# Mutations in a minibinder against a bacterial ATPase

The target was an AAA family ATPase from *Campylobacter helveticus*, possibly a single domain of it.

Target sequence: MIFIIGGESHTGKSLLAQNLLRKTSFPYLSLDLIKMGFVKLKNPPFKVDEDEKIANFFAPFLNNFIQSALENQQNYIIEGVYLRPKKLQKWLKNDECKILFFYFFLRRILNKIMR

Starting binder: DDDGNVILAVITKKKIAVLALDEDGKVTLFKVDKDDKDYTEEVIEFIEAAAKGDESAIEAGAEFLEKIKEKNNIQYNLNLDEAIDFAVDLALED

Co-folded model of the target and the binder:
């Protein structure tokens, strides 16, 4: 079972992840920590502020990670800002993959939605 | 400045749920069972627009969600922690 937590709010993602962690006790994987692991290599594949390169680097890494974890029946909570829903959409055909997002909205747009 | 206006999206194989939380703790739930109609691509387009900060695309996605309002739109009075707990429980139901 793989839970994927994305969105723009670091506080919101943390609240989702901590709630889910308390209920499941699944291993927690922070993509920000993994990013820093790569940035600190002698020949890093990207710099810390190259968001597009980082996102493109992590897309195949995450797909391969999820594939391997599911094949080995492992459980994870994966949290990060480089999670693109469209690139993860194929995993939603699997009963063992679930995605949660946390976003803030402008009040005007939220009021339109809620009416 | 965000005024505490929050969207939580939960996407599984079987369902899509969007929780809209306003500053007063009012929660509106948009829930779609994928067996009835699969709006996965439309909701993902909305989420991608939100991730890019594209206000025009966010507004178009919001208008789309308004058009597909569930007959079972439910309003709750929840704080942020309670809304997160509810969203996580929806994800765990499968």
């Amino acid at each position: 079972m793989i839970f994927i937590i994305g969105g723009e709010s670091h506080t919101g993602k943390s609240l989702l992840a901590q709630n889910l962690l308390r209920k499941t006790s699944f291993p927690y994987l922070s993509l920000d920590l993994i990013k820093m692991g790569f940035v600190k290599l002698k020949n890093p594949p990207f710099k810390v502020d190259e968001d597009e390169k980082i996102a493109n680097f992590f897309a195949p890494f995450l797909n391969n990670f999820i594939q391997s974890a599911l094949e080995n029946q492992q459980n994870y909570i994966i949290e990060g800002v480089y999670l693109r829903p469209k690139k993860l959409q194929k995993w939603l055909k699997n009963d063992e993959c679930k995605i949660l997002f946390f976003y803030f909205f402008l009040r005007r747009i939220l009021n339109k939605i809620m009416r | 400045d965000d005024d505490g206006n929050v969207i939580l999206a939960v996407i599984t194989k079987k369902k899509i749920a969007v929780l809209a939380l306003d500053e007063d703790g009012k929660v509106t739930l948009f829930k779609v069972d994928k067996d009835d109609k699969d709006y996965t691509e439309e909701v993902i387009e909305f989420i991608e627009a939100a991730a890019k900060g594209d206000e025009s695309a966010i507004e178009a996605g919001a208008e789309f969600l308004e058009k597909i309002k569930e007959k079972n739109n439910i309003q709750y009075n929840l704080n942020l922690d309670e809304a997160i707990d509810f969203a996580v429980d929806l994800a765990l139901e499968d």

Every structure and binding effect described here was predicted by computation rather than measured.

## K14R, I44A, E59R

The predicted affinity of this mutant came out behind that of the starting design. Binder Ile44 had rested against target Pro85, Lys86 and Gln89, whereas alanine reached only Pro85. E59R removed a salt bridge to target Arg108, and position 14 made no lasting contact either way. The smaller side chain and the charge reversal were both plausible costs.

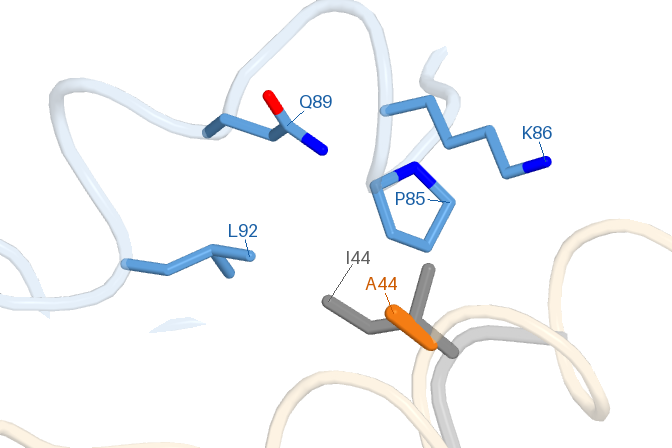
I44A beside target Pro85, Lys86 and Gln89, with the old side chain gray, the new one orange and target residues blue. The close-ups each come from a single predicted structure, whose polar contacts are dashed; the text goes by what most predictions agree on, which may be fewer bonds.

## K13Y, L21V, D22I

These mutations were a large predicted regression, and the complex could not be modelled reliably. Binder Lys13 had lain along target Lys93, Asn94 and Asp95, pairing with the aspartate's charge, which tyrosine cannot do. Binder Asp22 had met target Met114, and Leu21 had grazed target Leu110. Without a dependable structure, the cause remained open.

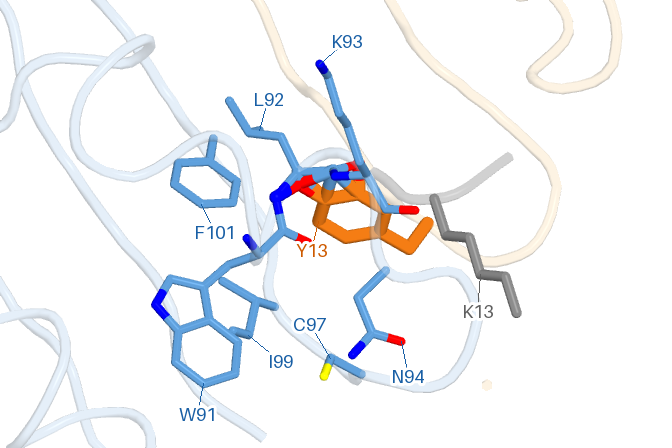
K13Y near target Leu92, Lys93 and Asn94.

## L21A, T28K, E41M

With these mutations, binding was likely to be poorer. The binder's new Lys28 hydrogen-bonded to the backbone of target Met114, and its Met41 settled against target Gln89, while position 21 stayed marginal. However, binder Asp22 and Lys26 lost Met114, and Ile44 lost Gln89. The new contacts may simply have displaced existing ones.

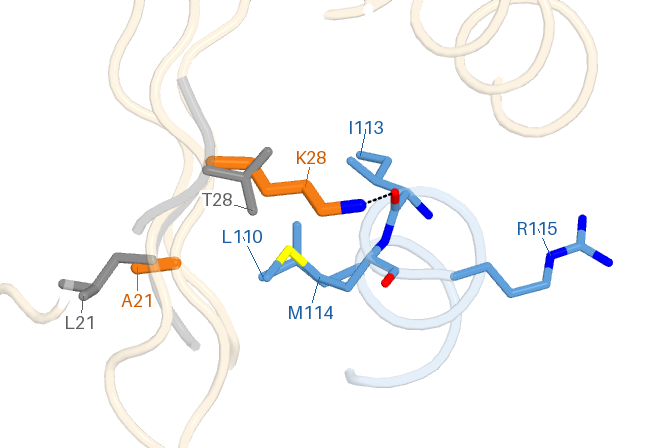
T28K and L21A near target Leu110, Ile113 and Met114.

## V10A, K26R, E59D

In the prediction, this mutant performed on par with the starting design, still the best design so far. Binder Ala10 kept contact with target Leu100, while Arg26 only brushed target Met114. Binder Asp59 formed a salt bridge with target Lys112 in place of Arg108, suggesting that a shorter acid could still find a partner on this basic helix.

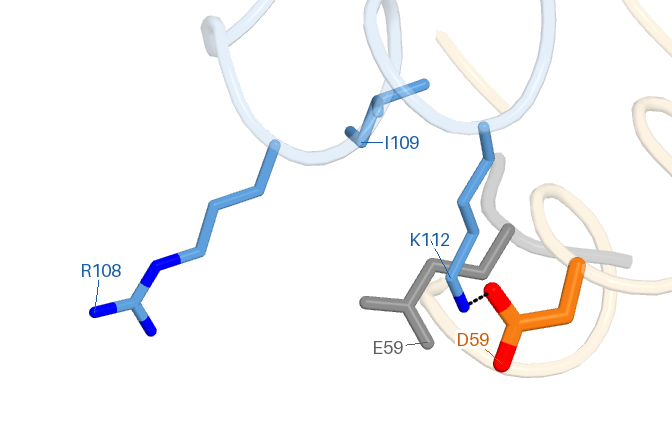
E59D near target Arg108, Ile109 and Lys112.

## G4R, L8I, E66A

Under these mutations, the modelled interface became stronger, and all were carried forward. Where glycine had made no steady contact, binder Arg4 paired with target Glu8 and leaned on Phe104. Binder Ile8 kept leucine's partners, target Leu16 and Phe102, and its β-branched shape generally suits a strand. Binder Ala66 remained peripheral, while Ile7 gained target Leu110 and Leu65 gained target Ile113. No single mutation could be credited.

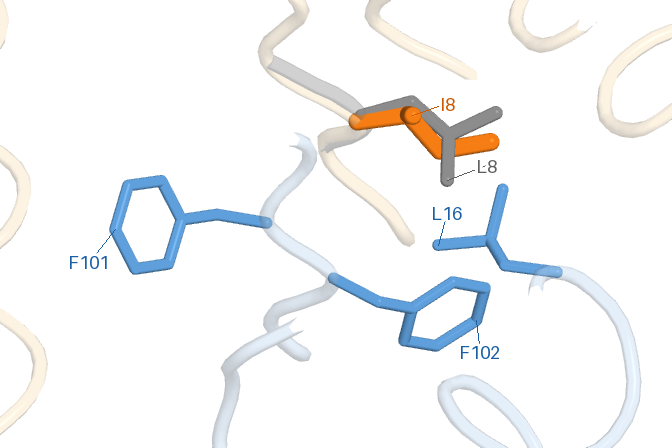
L8I beside target Leu16, Phe101 and Phe102.

## I44V, A50P, K69Q

Set against the new best design so far, this mutant fell behind in predicted affinity. Binder Val44 kept target Pro85 and Lys86, and Gln69 shifted a hydrogen bond from the backbone of target Arg115 to that of Ile113. Binder Ala50 had nestled against target Tyr103 and Phe105, and proline lost both. Proline also disrupts helices, making A50P a likely contributor.

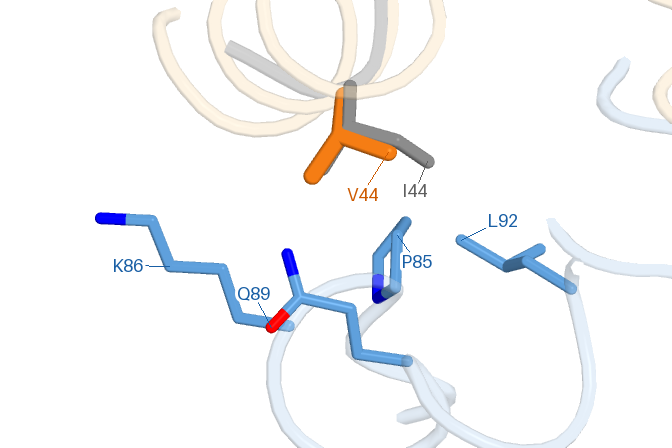
I44V near target Pro85, Lys86 and Gln89.

## N5A, A9V, K69A

This mutant brought no appreciable predicted change from the best design so far. Binder positions 5 and 9 kept their hydrogen bonds to target Phe105 and Phe101, which join backbone to backbone and need no particular side chain. Binder Ala69 gave up target Met114 and Arg115, so those contacts seemed dispensable.

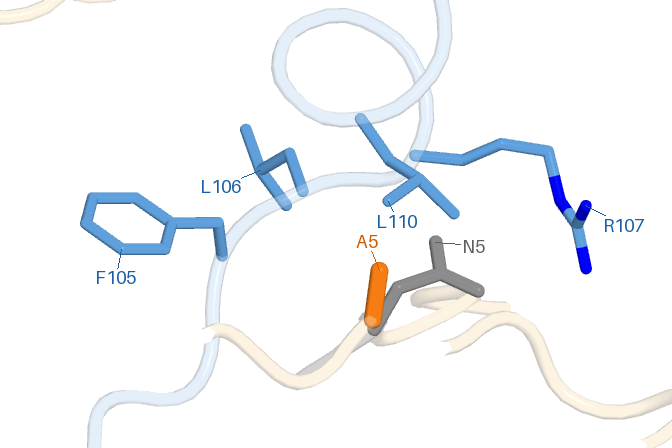
N5A beside target Phe105, Arg107 and Leu110.

## V6A, I8K, D85E

Binding was expected to be much poorer with these mutations. Binder Ala6 lost target Phe102, and Lys8 lost target Leu16, while Glu85 preserved the links to target Asn19 and Lys23. Placing a charge at the hydrophobic Leu16 and Phe102 patch was the likeliest cost, though it was not tested alone.

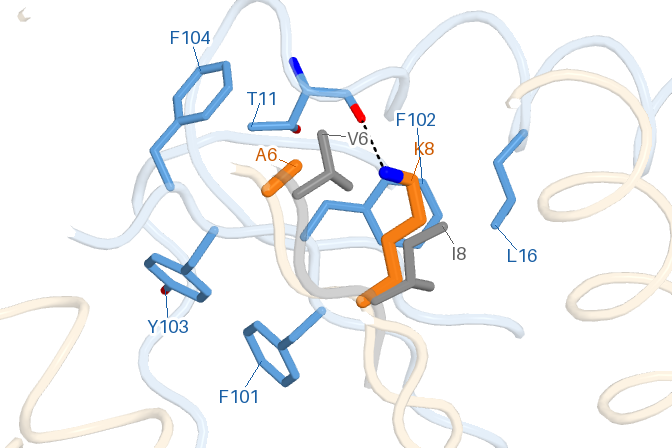
V6A and I8K near target Leu16, Phe102 and Phe104.

## E55Q, E59R, L65Q

This mutant was predicted to perform worse than the best design so far. Binder Glu55 had paired with target Arg108, Glu59 with Arg108 and Lys112, and Leu65 had rested on target Ile113. None of the replacements held a steady contact. Both mutants containing E59R had now fallen behind, consistent with this helix favoring acidic partners.

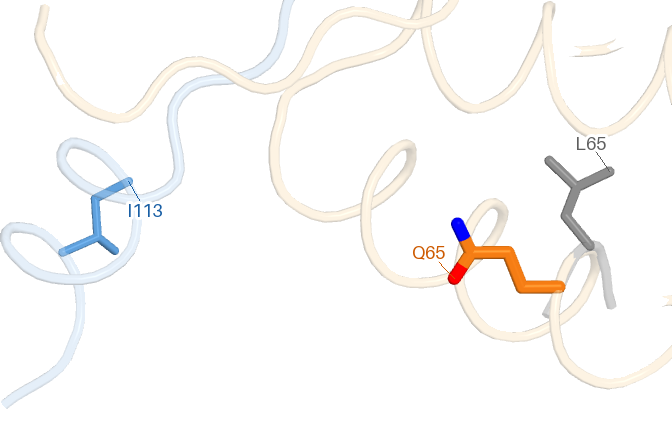
L65Q beside target Ile113.

## T12S, E23D, A51E

These mutations left the modelled interface neither stronger nor weaker. Binder Ser12 still met target Lys98, Asp23 still paired with target Arg107, and Glu51 still lay against target Tyr103. Each replacement apparently did the job of the residue before it.

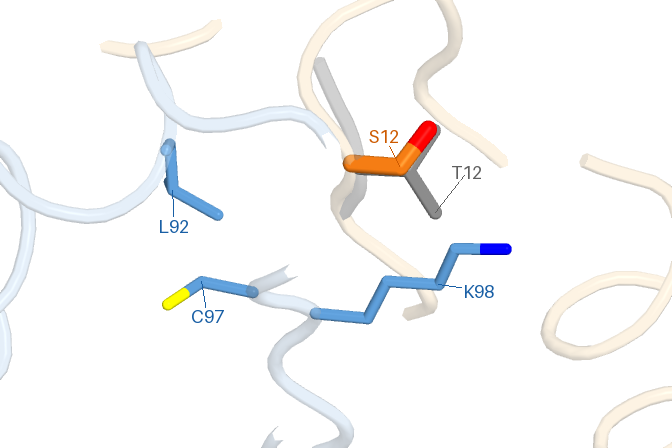
T12S near target Leu92, Cys97 and Lys98.

## V6S, I47L, K52D

In predicted affinity, this mutant came out ahead of the best design so far, and its mutations were kept. Binder Lys52 had lacked a steady partner, but Asp52 formed a salt bridge with target Arg84, as did binder Glu48. Binder Leu47 retained target Pro85, Phe101 and Tyr103, while Ser6 kept target Phe102 but lost Phe104. Better charge matching around Arg84 was a plausible explanation, although K52D was never isolated.

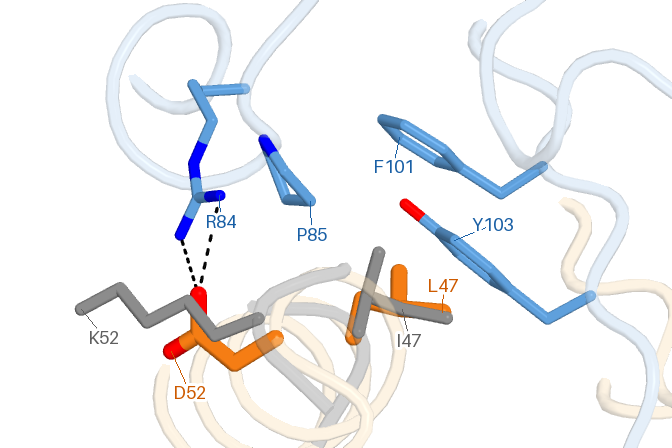
I47L and K52D near target Arg84, Pro85, Phe101 and Tyr103.

## K13H, E23L, A50S

This mutant was a computed step back from the updated best design so far. Binder His13 touched target Asp95 without lysine's salt bridge and no longer reached Lys93 or Asn94. Binder Leu23 lost target Arg107, and Ser50 kept target Tyr103 but lost Phe105. The missing charge pairs and the more polar residue at 50 could each have contributed.

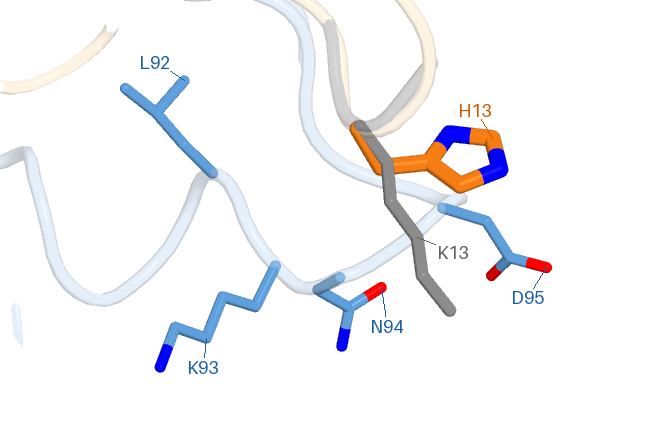
K13H near target Lys93, Asn94 and Asp95.

## N5A, I11L, I44F

With these mutations, binding was likely to be comparable. Binder Leu11 added side-chain contact with target Ile99 and Phe101, and Phe44 extended to target Leu92. Binder Ala5 kept its backbone bond but lost target Arg107, while Val10 lost target Leu100 and Glu48 lost target Pro85. The gains and losses may have cancelled.

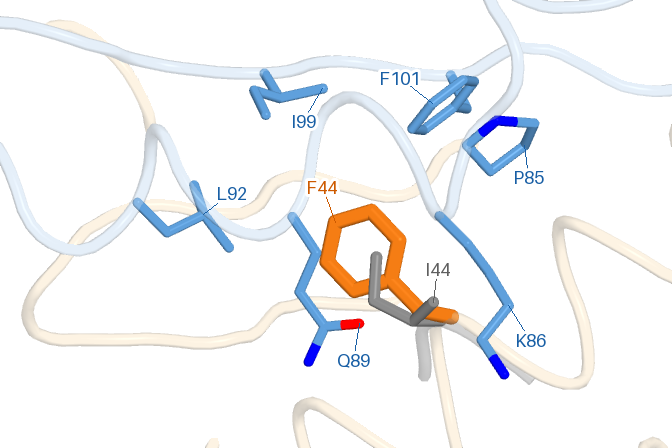
I44F among target Pro85, Lys86, Gln89 and Leu92.

## E23A, F46Y, I84F

As modelled, this mutant did worse than the best design so far. Binder Ala23 could not form a salt bridge with target Arg107, and Tyr46 kept target Phe105 but lost Ile113. Binder Phe84 lost target Asn19, while nearby binder Leu80 came away from target Leu15 and Phe102. The bulky ring may have unsettled the packing of that binder helix.

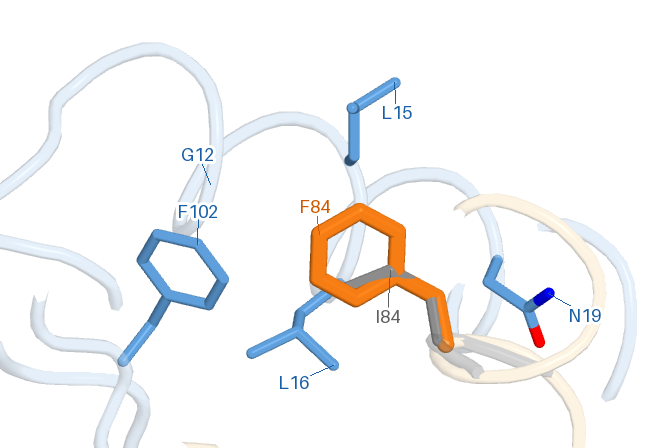
I84F near target Leu15, Leu16, Asn19 and Phe102.

## D2P, N5A, I11L

Under these mutations, the predicted strength of the interface stayed about the same. Binder Pro2 only skimmed target Arg107, which Ala5 no longer reached. Binder Leu11 again added target Phe101, and the backbone bonds at positions 5 and 11 held. Every mutant containing N5A had come out even, suggesting that the asparagine side chain mattered little.

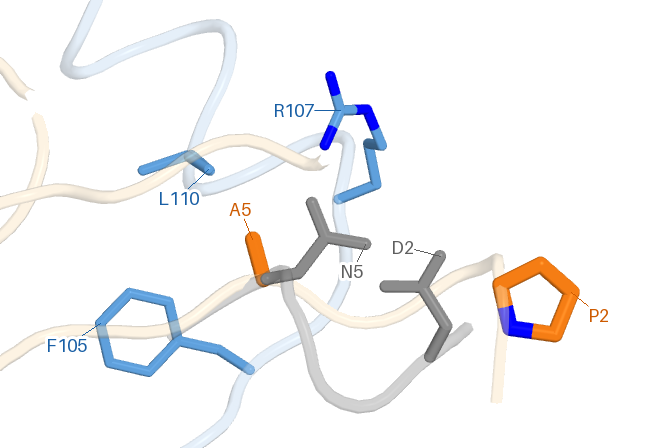
N5A and D2P near target Phe105, Arg107 and Leu110.

## I84V, D89I, A91K

The predicted affinity of this mutant fell far behind that of the best design so far. Binder Val84 lost target Leu15 and Phe102, Ile89 lost the salt bridge to target Lys23, and Lys91 lost target Lys98 and Leu100. Binder Ser6 and Ile8 also lost target Phe102 and Leu16, respectively. Weakening this helix's hold may have disturbed the neighboring strand as well.

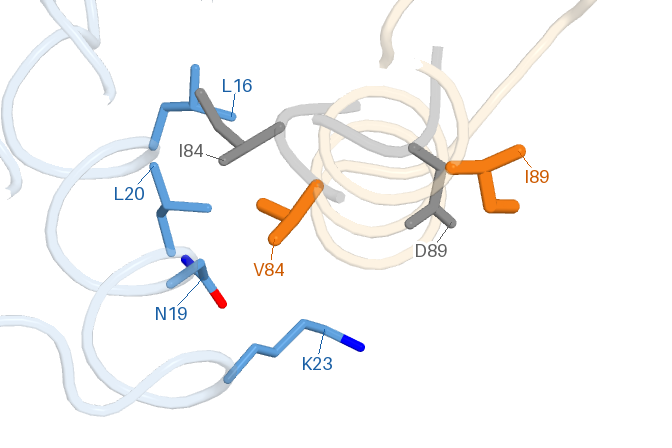
I84V and D89I near target Leu16, Asn19, Leu20 and Lys23, with the old binder laid onto the new pose.

## The final design

The best design overall carried G4R, V6S, L8I, I47L, K52D and E66A. It was predicted to bind far better than the starting design, with a confidently modelled interface.

Final binder: DDDRNSIIAVITKKKIAVLALDEDGKVTLFKVDKDDKDYTEEVIEFLEAAADGDESAIEAGAEFLAKIKEKNNIQYNLNLDEAIDFAVDLALED

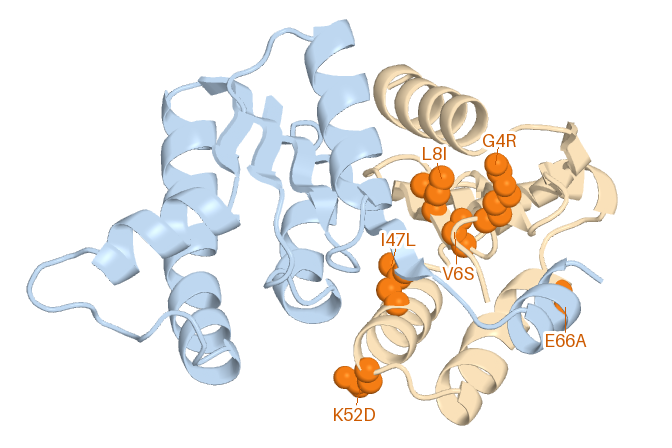
The whole final complex, with the target pale blue, the binder pale orange and side chains that differ from the start as orange spheres.

## What the predictions favor

The predictions favored a binder that pairs its backbone with target Ile99 to Phe105, through positions 5, 7, 9 and 11. Hydrophobic side chains surrounded that pairing. Binder Ile8 and Ile84 covered target Leu16 and Phe102, while binder Phe46, Leu47 and Ala50 covered target Phe101, Tyr103 and Phe105. Binder position 44 suited isoleucine or phenylalanine against target Pro85, Lys86 and Gln89.

Around this core, the models favored acids facing the target's basic residues: binder 23 toward Arg107, 48 and 52 toward Arg84, 55 and 59 toward Arg108 and Lys112, and 85 and 89 toward Lys23. Binder Lys13 supplied the opposite charge for target Asp95.

Because mutations were tested in groups, the warnings are inferences. The predictions argued against lysine at binder 8 or 91, proline or serine at 50, a smaller residue at 44, a larger or smaller one at 84, and removing or reversing the paired charges.